# Mutating a nanobody against a RelE/ParE family toxin

The target was a type II toxin-antitoxin system RelE/ParE family toxin from Bacteroidota.

Target sequence: MKVSFERIFEKDAKKLPTEIQQKLKNLISTVQWADSLSKINASKMEAAKNAYRIRIGHYRVGFYLIKDEIIFSRVLNRKEMYRYFPKK

Starting nanobody, numbered sequentially rather than by an antibody scheme: QVQLQESGGGLVQTGGSLRLSCKASGRTFGITENAWSRQAPGKQREFVASIDRKTGSTYYSGSVKGRFTVSRDNAKETVYLQMNDLKPEDSAVYYCAALQPEEEPDRRRFEPYWGRGTQVTVSS

The predicted pose of the binder on its target:
């Protein structure tokens, strides 16, 4: 699938523990090299159009799905994710 | 354009081995990552393995980890998939892929380029 990373997502990802970075890379590879999102367990967020969230341990990955493009926006702990994602 | 051609597929017995090759030609100097995916009949394409061109770091799906090895020969512009201890559930069309990044004002975009695929069939 087509995948994009916002600049702030790249900054968020660099701050993650190594184990979480590995799990994040596996998640990204699962969708990057696949035909759909069907193999990941994403939750749609009611607060905004096309906003989704995935759990990785104590962290959450926030992304938008627009047509066939996945736009990774944030990766934060649970508390910060609710504060900062989705953006308006 | 990047063009990718797979080879090395075929029929093999359970427990056997195969080595797949993927030769890249055309505009290859922008490639940042190579991968292998596979598609069995009636299923969607799934990730198998990837290799970062710059660091050489490798990543595997859980179903192939420990049995498959991805590697790259930069001089030949070729990516390999060594498949050992093959099982009937490994039967699929195997596709190689490459990424070239596109810069956008607020994000980096990655769309994969795919080869035509090579059939791997593992018999009981």
């Amino acid at each position: 699938m087509k995948v994009s990373f916002e600049r702030i997502f790249e900054k968020d990802a660099k701050k993650l523990p190594t184990e979480i970075q590995q799990k994040l890379k596996n998640l990204i590879s699962t969708v990057q090299w696949a035909d759909s999102l069907s193999k990941i367990n994403a939750s749609k967020m009611e607060a905004a159009k096309n906003a989704y969230r995935i759990r990785i341990g104590h962290y959450r990955v926030g992304f938008y799905l627009i047509k066939d493009e996945i736009i990774f926006s944030r990766v934060l702990n649970r508390k910060e994710m609710y504060r900062y994602f989705p953006k308006k | 354009q990047v063009q990718l051609q797979e080879s090395g597929g075929g029929l093999v017995q359970t427990g056997g081995s195969l080595r797949l090759s993927c030769k890249a030609s055309g505009r290859t100097f922008g490639i940042t990552e190579n991968a292998w995916s596979r598609q069995a009949p009636g299923k969607q394409r799934e990730f198998v393995a990837s290799i970062d061109r710059k660091t050489g770091s490798t990543y595997y799906s859980g179903s192939v980890k420990g049995r498959f090895t991805v590697s790259r020969d930069n001089a030949k512009e070729t990516v390999y998939l060594q498949m050992n201890d093959l099982k009937p559930e490994d039967s699929a069309v195997y596709y190689c892929a490459a990424l070239q990044p596109e810069e956008e004002p607020d994000r980096r975009r990655f769309e994969p380029y795919w080869g035509r695929g090579t059939q791997v069939t593992v018999s009981s």

All structures and binding effects described here were computed, not measured.

## Mutant 1

Consider serine 50 to tyrosine, leucine 99 to tyrosine and proline 112 to isoleucine. In the starting nanobody, the first parent, Leu99 and Pro112 lay against target Trp33, Leu99 also met target Gln32, and Ser50 grazed target Ser29 and Trp33. Predicted affinity fell sharply, and the parent was kept. No reliable bound structure emerged, although larger side chains may have crowded the target tryptophan.

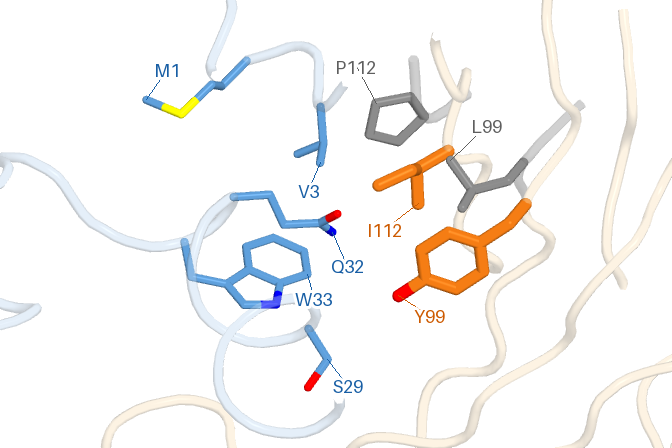
Proline 112 to isoleucine and leucine 99 to tyrosine (old side chains gray, new orange), with target Met1, Val3, Ser29, Gln32 and Trp33 in blue. Throughout, dashed lines are the polar contacts of just the one model drawn; a bond that most other predictions lack is treated as absent in the text.

## Mutant 2

This mutant changed alanine 35 to methionine and aspartate 106 to valine. Binder Ala35 touched target Trp33, while Asp106 made a backbone hydrogen bond with target Arg7. The pair was predicted to weaken binding greatly and was dropped. The nanobody could not be placed with confidence. Methionine was possibly too long for the space alanine had occupied.

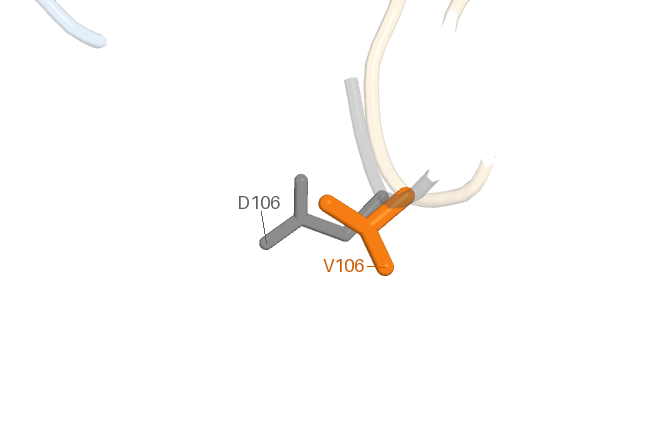
Aspartate 106 to valine in the binder.

## Mutant 3

The mutations were arginine 107 to glycine and arginine 108 to lysine, both in CDR3, the nanobody's third binding loop. Arg107 rested on target Ser4 and Ile71 and formed a salt bridge with Glu69, while Arg108 paired its backbone with that of target Phe5. Following these changes, modelled binding was severely impaired, and the parent stayed. There was no dependable structure, but glycine can supply neither arginine's charge nor its packing, and it may have loosened the loop.

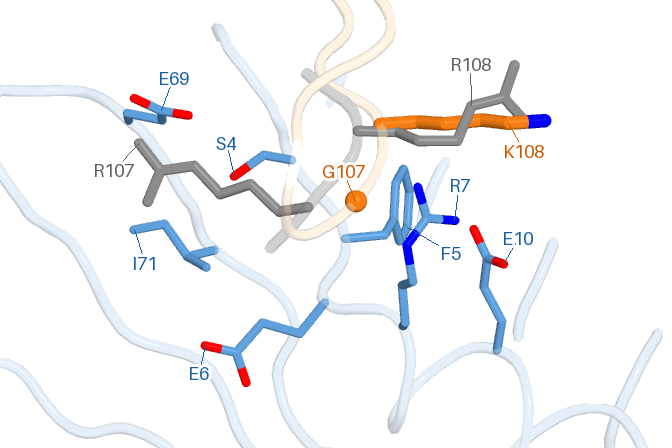
Arginine 107 to glycine and arginine 108 to lysine, near target Ser4, Phe5, Glu10, Glu69 and Ile71.

## Mutant 4

Consider lysine 54 to alanine and glutamate 104 to leucine. Binder Lys54 had no lasting target contact, and Glu104 hydrogen-bonded through its backbone to target Arg7. Predicted affinity rose, and this mutant became the parent.

Leu104 kept the bond, which needed no particular side chain, and Ala54 stayed out of contact. Elsewhere, some contacts were lost, including the salt bridge from binder Glu46 to target Lys39. The contacts did not explain the gain.

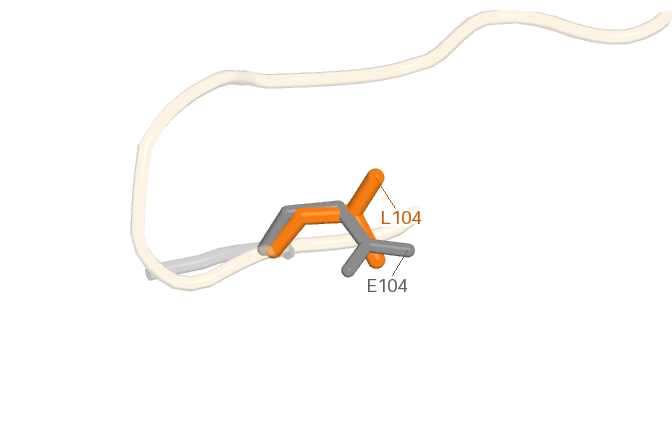
Glutamate 104 to leucine in the binder.

## Mutant 5

This mutant combined proline 105 to tryptophan with arginine 108 to tyrosine. In the parent, Pro105 brushed target Arg7, and Arg108 both paired with target Phe5 and formed a salt bridge with Glu10. The mutations were predicted to weaken binding and were not kept. Trp105 still made only slight contact. Tyr108 preserved the backbone bond and leaned on target Arg7, which probably did not make up for the lost charge pair.

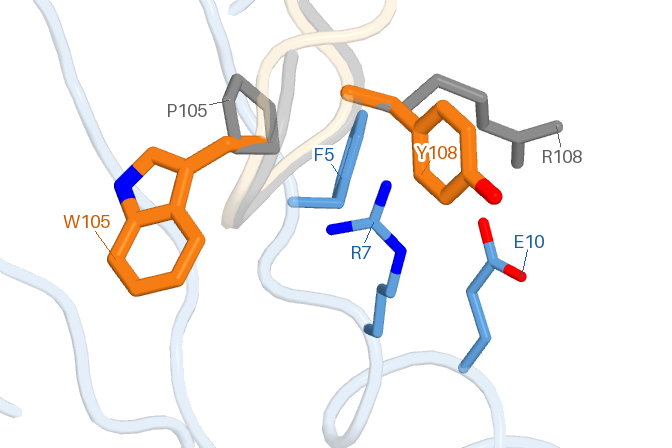
Arginine 108 to tyrosine and proline 105 to tryptophan, with target Phe5, Arg7 and Glu10.

## Mutant 6

The mutations were glutamate 33 to phenylalanine, alanine 35 to valine and arginine 108 to lysine. Binder Glu33 and Ala35 touched target Trp33, and Arg108 engaged target Phe5 and Glu10. Afterwards, the complex showed much poorer predicted binding, so the parent remained.

Val35 still met the tryptophan, but Phe33 had no stable contact. Lys108 held the backbone bond without the salt bridge, suggesting that positive charge alone could not replace arginine's longer reach and forked tip. Backbone bonds from binder Arg45 to target Asp35 and from binder Phe110 to target Gln32 also disappeared.

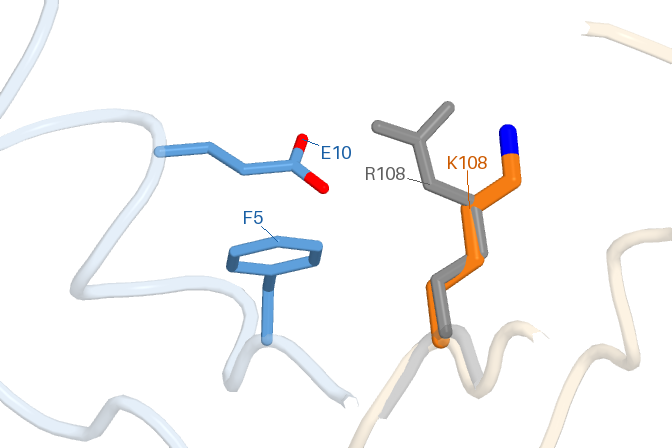
Arginine 108 to lysine, with target Phe5 and Glu10.

## Mutant 7

Consider leucine 99 to phenylalanine and aspartate 106 to serine. Binder Leu99 sat against target Gln32 and Trp33, whereas Asp106 only skimmed target Glu6 and Arg7. Computed affinity was far below that of the parent, which was retained. No trustworthy arrangement was found. As with tyrosine earlier, a rigid ring at position 99 may have fitted poorly.

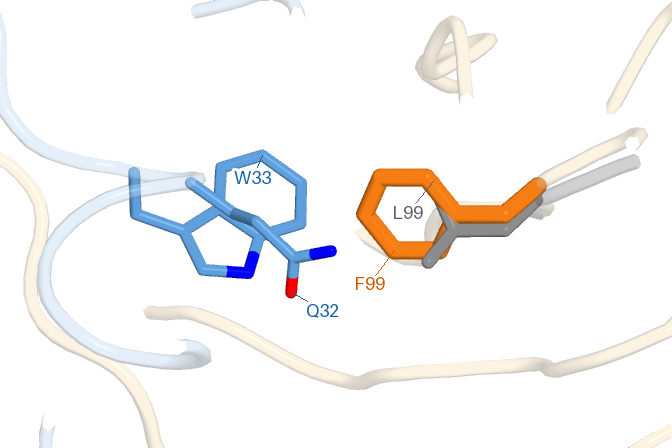
Leucine 99 to phenylalanine, with target Gln32 and Trp33.

## Mutant 8

This mutant changed alanine 35 to phenylalanine and arginine 108 to lysine, altering one residue that touched target Trp33 and another that bonded to target Phe5 and Glu10. It was predicted to bind much more weakly and was discarded. Its position on the target was uncertain. Crowding at binder position 35 and loss of the salt bridge were both plausible causes.

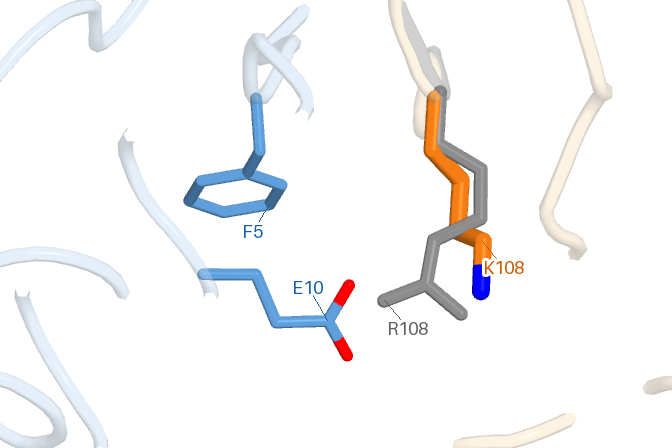
Arginine 108 to lysine, beside target Phe5 and Glu10.

## Mutant 9

The mutations were leucine 104 to serine and aspartate 106 to proline. The backbone of binder Leu104 bonded to target Arg7, and Asp106 lightly touched target Glu6 and Arg7. Following the changes, modelled binding was greatly impaired, and the parent stood.

Neither new residue held a target contact, and binder Arg108 lost its salt bridge to target Glu10, although the nanobody's framework gained contacts. Proline restricts the backbone and lacks an amide hydrogen, so it may have reshaped the loop.

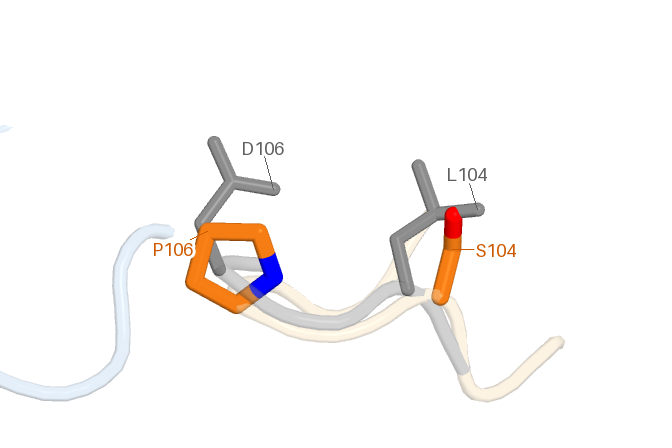
Aspartate 106 to proline and leucine 104 to serine in the binder.

## Mutant 10

Consider tyrosine 59 to lysine, arginine 108 to tyrosine and arginine 109 to aspartate. Binder Tyr59 had no consistent contact, while Arg108 and Arg109 formed salt bridges with target Glu10 and Glu69, respectively. Predicted affinity dropped steeply, and the mutant was set aside. No confident structure resulted, but both arginine charges were gone, and Asp109 may have been repelled by target Glu69.

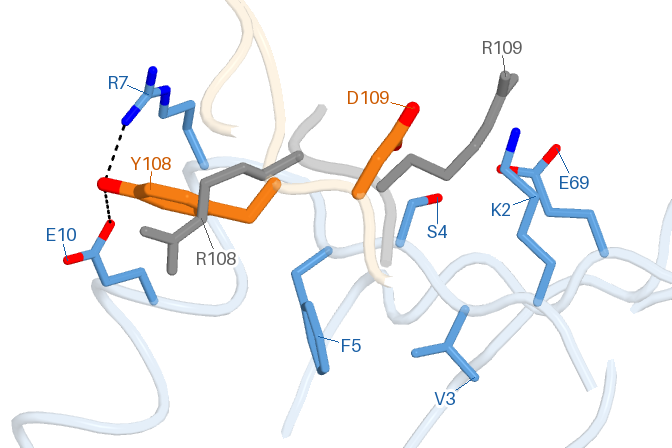
Arginine 108 to tyrosine and arginine 109 to aspartate, near target Lys2, Phe5, Glu10 and Glu69.

## Mutant 11

This mutant carried aspartate 106 to isoleucine, arginine 107 to lysine and phenylalanine 110 to tryptophan. Binder Asp106 made only glancing contacts, and Arg107 engaged target Ser4, Glu6, Ile71 and Glu69. Binder Phe110 lay on target Phe5, with backbone bonds to Val3 and Gln32. The set was predicted to weaken binding greatly and was rejected. With no reliable complex, the cause was unclear: lysine may have packed less well than arginine, or tryptophan may have been too large.

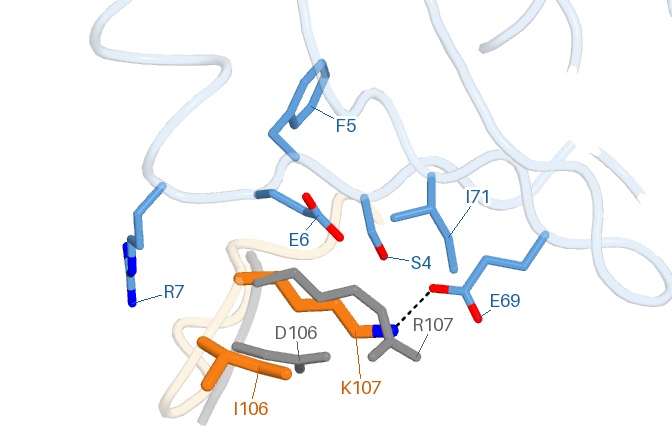
Arginine 107 to lysine and aspartate 106 to isoleucine, near target Ser4, Glu6, Arg7, Glu69 and Ile71.

## Mutant 12

The mutations were alanine 97 to tyrosine, leucine 99 to arginine and arginine 109 to aspartate. Binder Ala97 and Leu99 both touched target Trp33, and Arg109 paired with target Glu69. With these changes, computed binding was far poorer, leaving the parent in place. The bound structure was unresolved. Added bulk and charge beside the tryptophan, or the charge reversal facing the glutamate, could have been responsible.

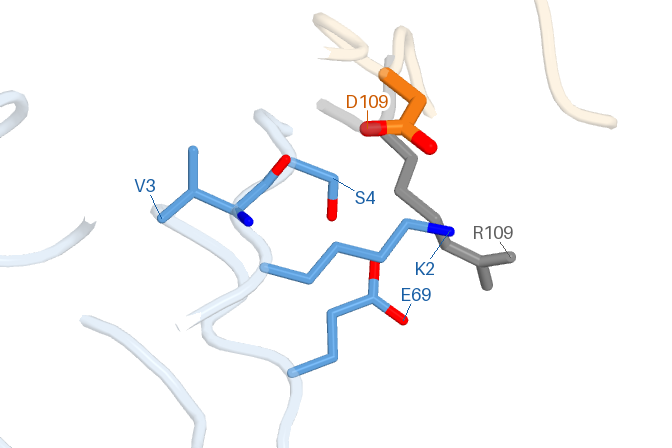
Arginine 109 to aspartate, with target Lys2, Val3, Ser4 and Glu69.

## Mutant 13

Consider glutamate 33 to glutamine, arginine 53 to valine and phenylalanine 110 to tyrosine. Binder Glu33 rested on target Trp33, Arg53 had no stable contact, and Phe110 engaged target Val3, Phe5 and Gln32. Predicted affinity was raised, and this mutant became the parent.

Gln33 kept the packing and added a hydrogen bond to target Trp33. Tyr110 preserved phenylalanine's contacts, and Val53 made none that lasted. A neutral amide may have suited the largely nonpolar surroundings of the tryptophan better than a charge did, though no mutation was tested alone.

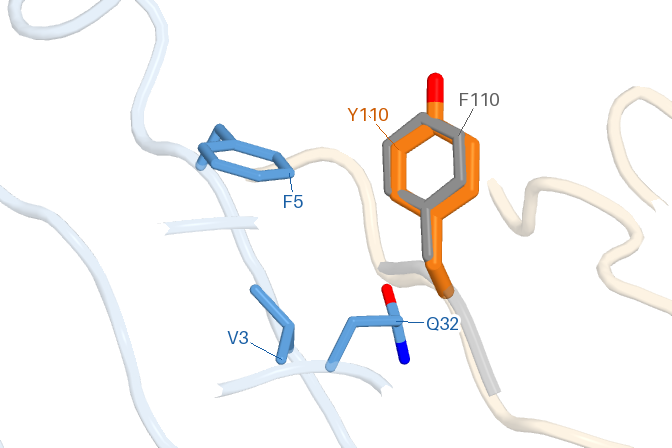
Phenylalanine 110 to tyrosine, with target Val3, Phe5 and Gln32.

## Mutant 14

This mutant changed serine 50 to glutamate and leucine 99 to lysine. Binder Ser50 just reached target Ser29 and Trp33, while Leu99 lay against target Gln32 and Trp33. The pair was predicted to weaken binding and was not carried forward.

Glu50 hydrogen-bonded to target Ser29, Gln32 and Trp33, and Lys99 kept the packing while bonding to Gln32. However, binder Gln33 left the tryptophan for target Gln32, and Tyr110 lost its bond to that glutamine. The new hydrogen bonds may not have repaid the cost of stripping water from charged groups.

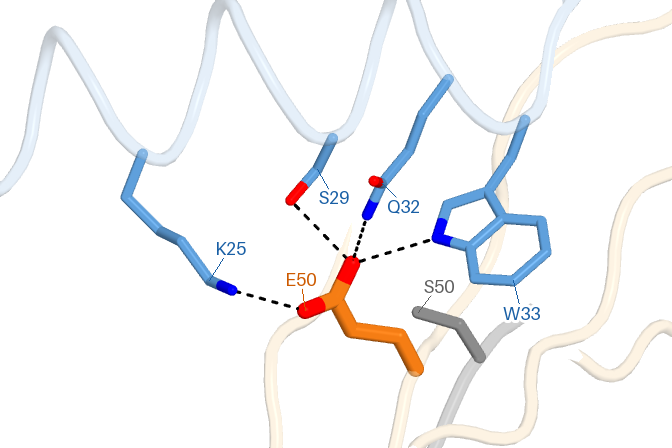
Serine 50 to glutamate, with target Lys25, Ser29, Gln32 and Trp33.

## Mutant 15

The mutations were threonine 55 to serine and tyrosine 110 to valine. Binder Thr55 had no persistent contact, while Tyr110 lay on target Phe5 and made backbone bonds to Val3 and Gln32. Following the changes, modelled binding was impaired, and the parent was kept. Ser55 remained out of contact. Val110 still met target Val3 and Phe5 but lost the Gln32 bond, and it probably covered Phe5 less fully than a ring had.

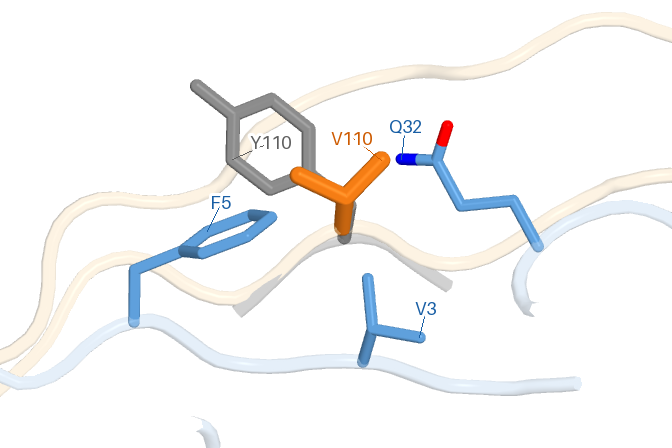
Tyrosine 110 to valine, with target Val3, Phe5 and Gln32.

## Mutant 16

Consider glycine 30 to alanine and proline 101 to phenylalanine, at binder loop positions without lasting target contacts. Predicted affinity was about the same, so the parent stayed. Neither new side chain engaged the target. Shifts elsewhere may have offset each other: binder Glu103 gained a salt bridge with target Arg7, for example, while binder Gln33 lost its hold on target Trp33.

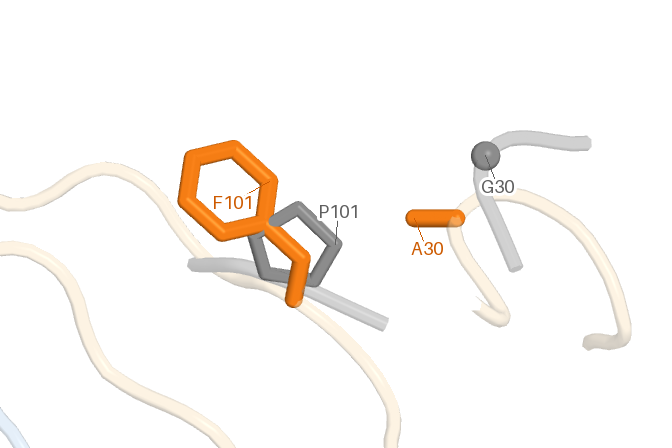
Glycine 30 to alanine and proline 101 to phenylalanine in the binder.

## Mutant 17

This mutant combined tyrosine 59 to tryptophan, arginine 108 to tyrosine and tyrosine 110 to glutamine. In this parent, Tyr59 touched target Ser29, Arg108 engaged target Phe5 and Glu10, and Tyr110 met target Val3, Phe5 and Gln32. The set was predicted to weaken binding and was dropped.

Trp59 only grazed target Asn26. Tyr108 and Gln110 kept the backbone pairing and both touched target Phe5, but the links to Glu10 and Gln32 were gone, which likely contributed to the decline.

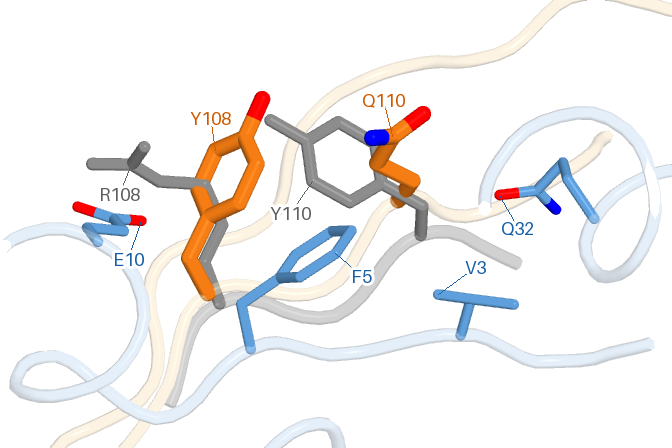
Tyrosine 110 to glutamine and arginine 108 to tyrosine, with target Val3, Phe5, Glu10 and Gln32.

## Mutant 18

The mutations were serine 50 to asparagine, arginine 107 to asparagine and arginine 109 to tyrosine. Binder Ser50 brushed target Ser29 and Trp33, and both arginines formed salt bridges with target Glu69. After these changes, computed binding was much weaker, and the parent was retained. No dependable placement was found, plausibly because that glutamate had lost both positive partners.

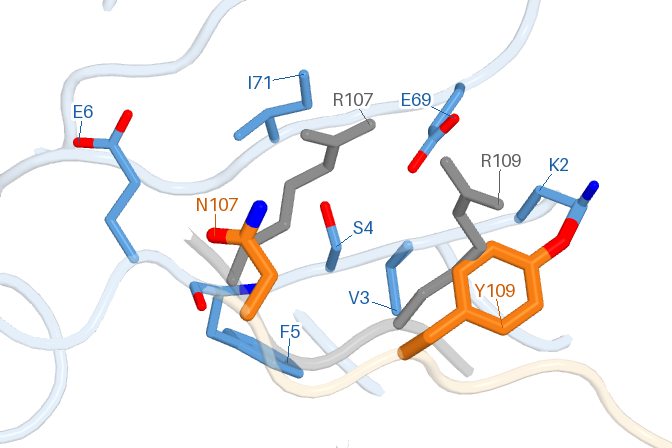
Arginine 107 to asparagine and arginine 109 to tyrosine, near target Lys2, Ser4, Glu6, Glu69 and Ile71.

## The best design

Mutant 13 was the best overall. It carried lysine 54 to alanine and glutamate 104 to leucine from mutant 4, plus glutamate 33 to glutamine, arginine 53 to valine and phenylalanine 110 to tyrosine. Its predicted binding was far better than the starting nanobody's, and its interface was modelled with moderate confidence.

Final sequence: QVQLQESGGGLVQTGGSLRLSCKASGRTFGITQNAWSRQAPGKQREFVASIDVATGSTYYSGSVKGRFTVSRDNAKETVYLQMNDLKPEDSAVYYCAALQPEELPDRRRYEPYWGRGTQVTVSS

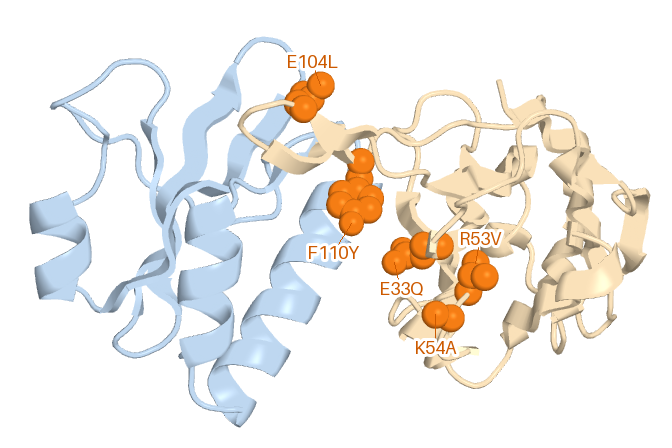
The whole final complex, with the target pale blue, the binder pale orange and side chains that differ from the start as orange spheres.

## What this target wants from a binder

Because mutations always came in groups, preferences at single positions were inferred. Along the target's first strand, the predictions favored backbone pairing of binder positions 108 and 110 with target Phe5 and Val3, and a tyrosine or phenylalanine at 110 to cover Phe5. They also favored arginines at binder positions 107 and 109 for target Glu69, and at 108 for target Glu10. Every mutant that replaced one of these arginines fared worse, even with lysine. So did every mutant that replaced binder Asp106, although its sparse contacts did not explain why.

Around target Trp33, the predictions favored a mostly nonpolar cradle of binder residues: small Ala35 and Ala97, aliphatic Leu99 and Pro112, and aromatic Phe47 and Trp114, with neutral Gln33 supplying a hydrogen bond and a small serine at position 50. They argued against adding bulk or charge to this cradle, even when it brought new hydrogen bonds.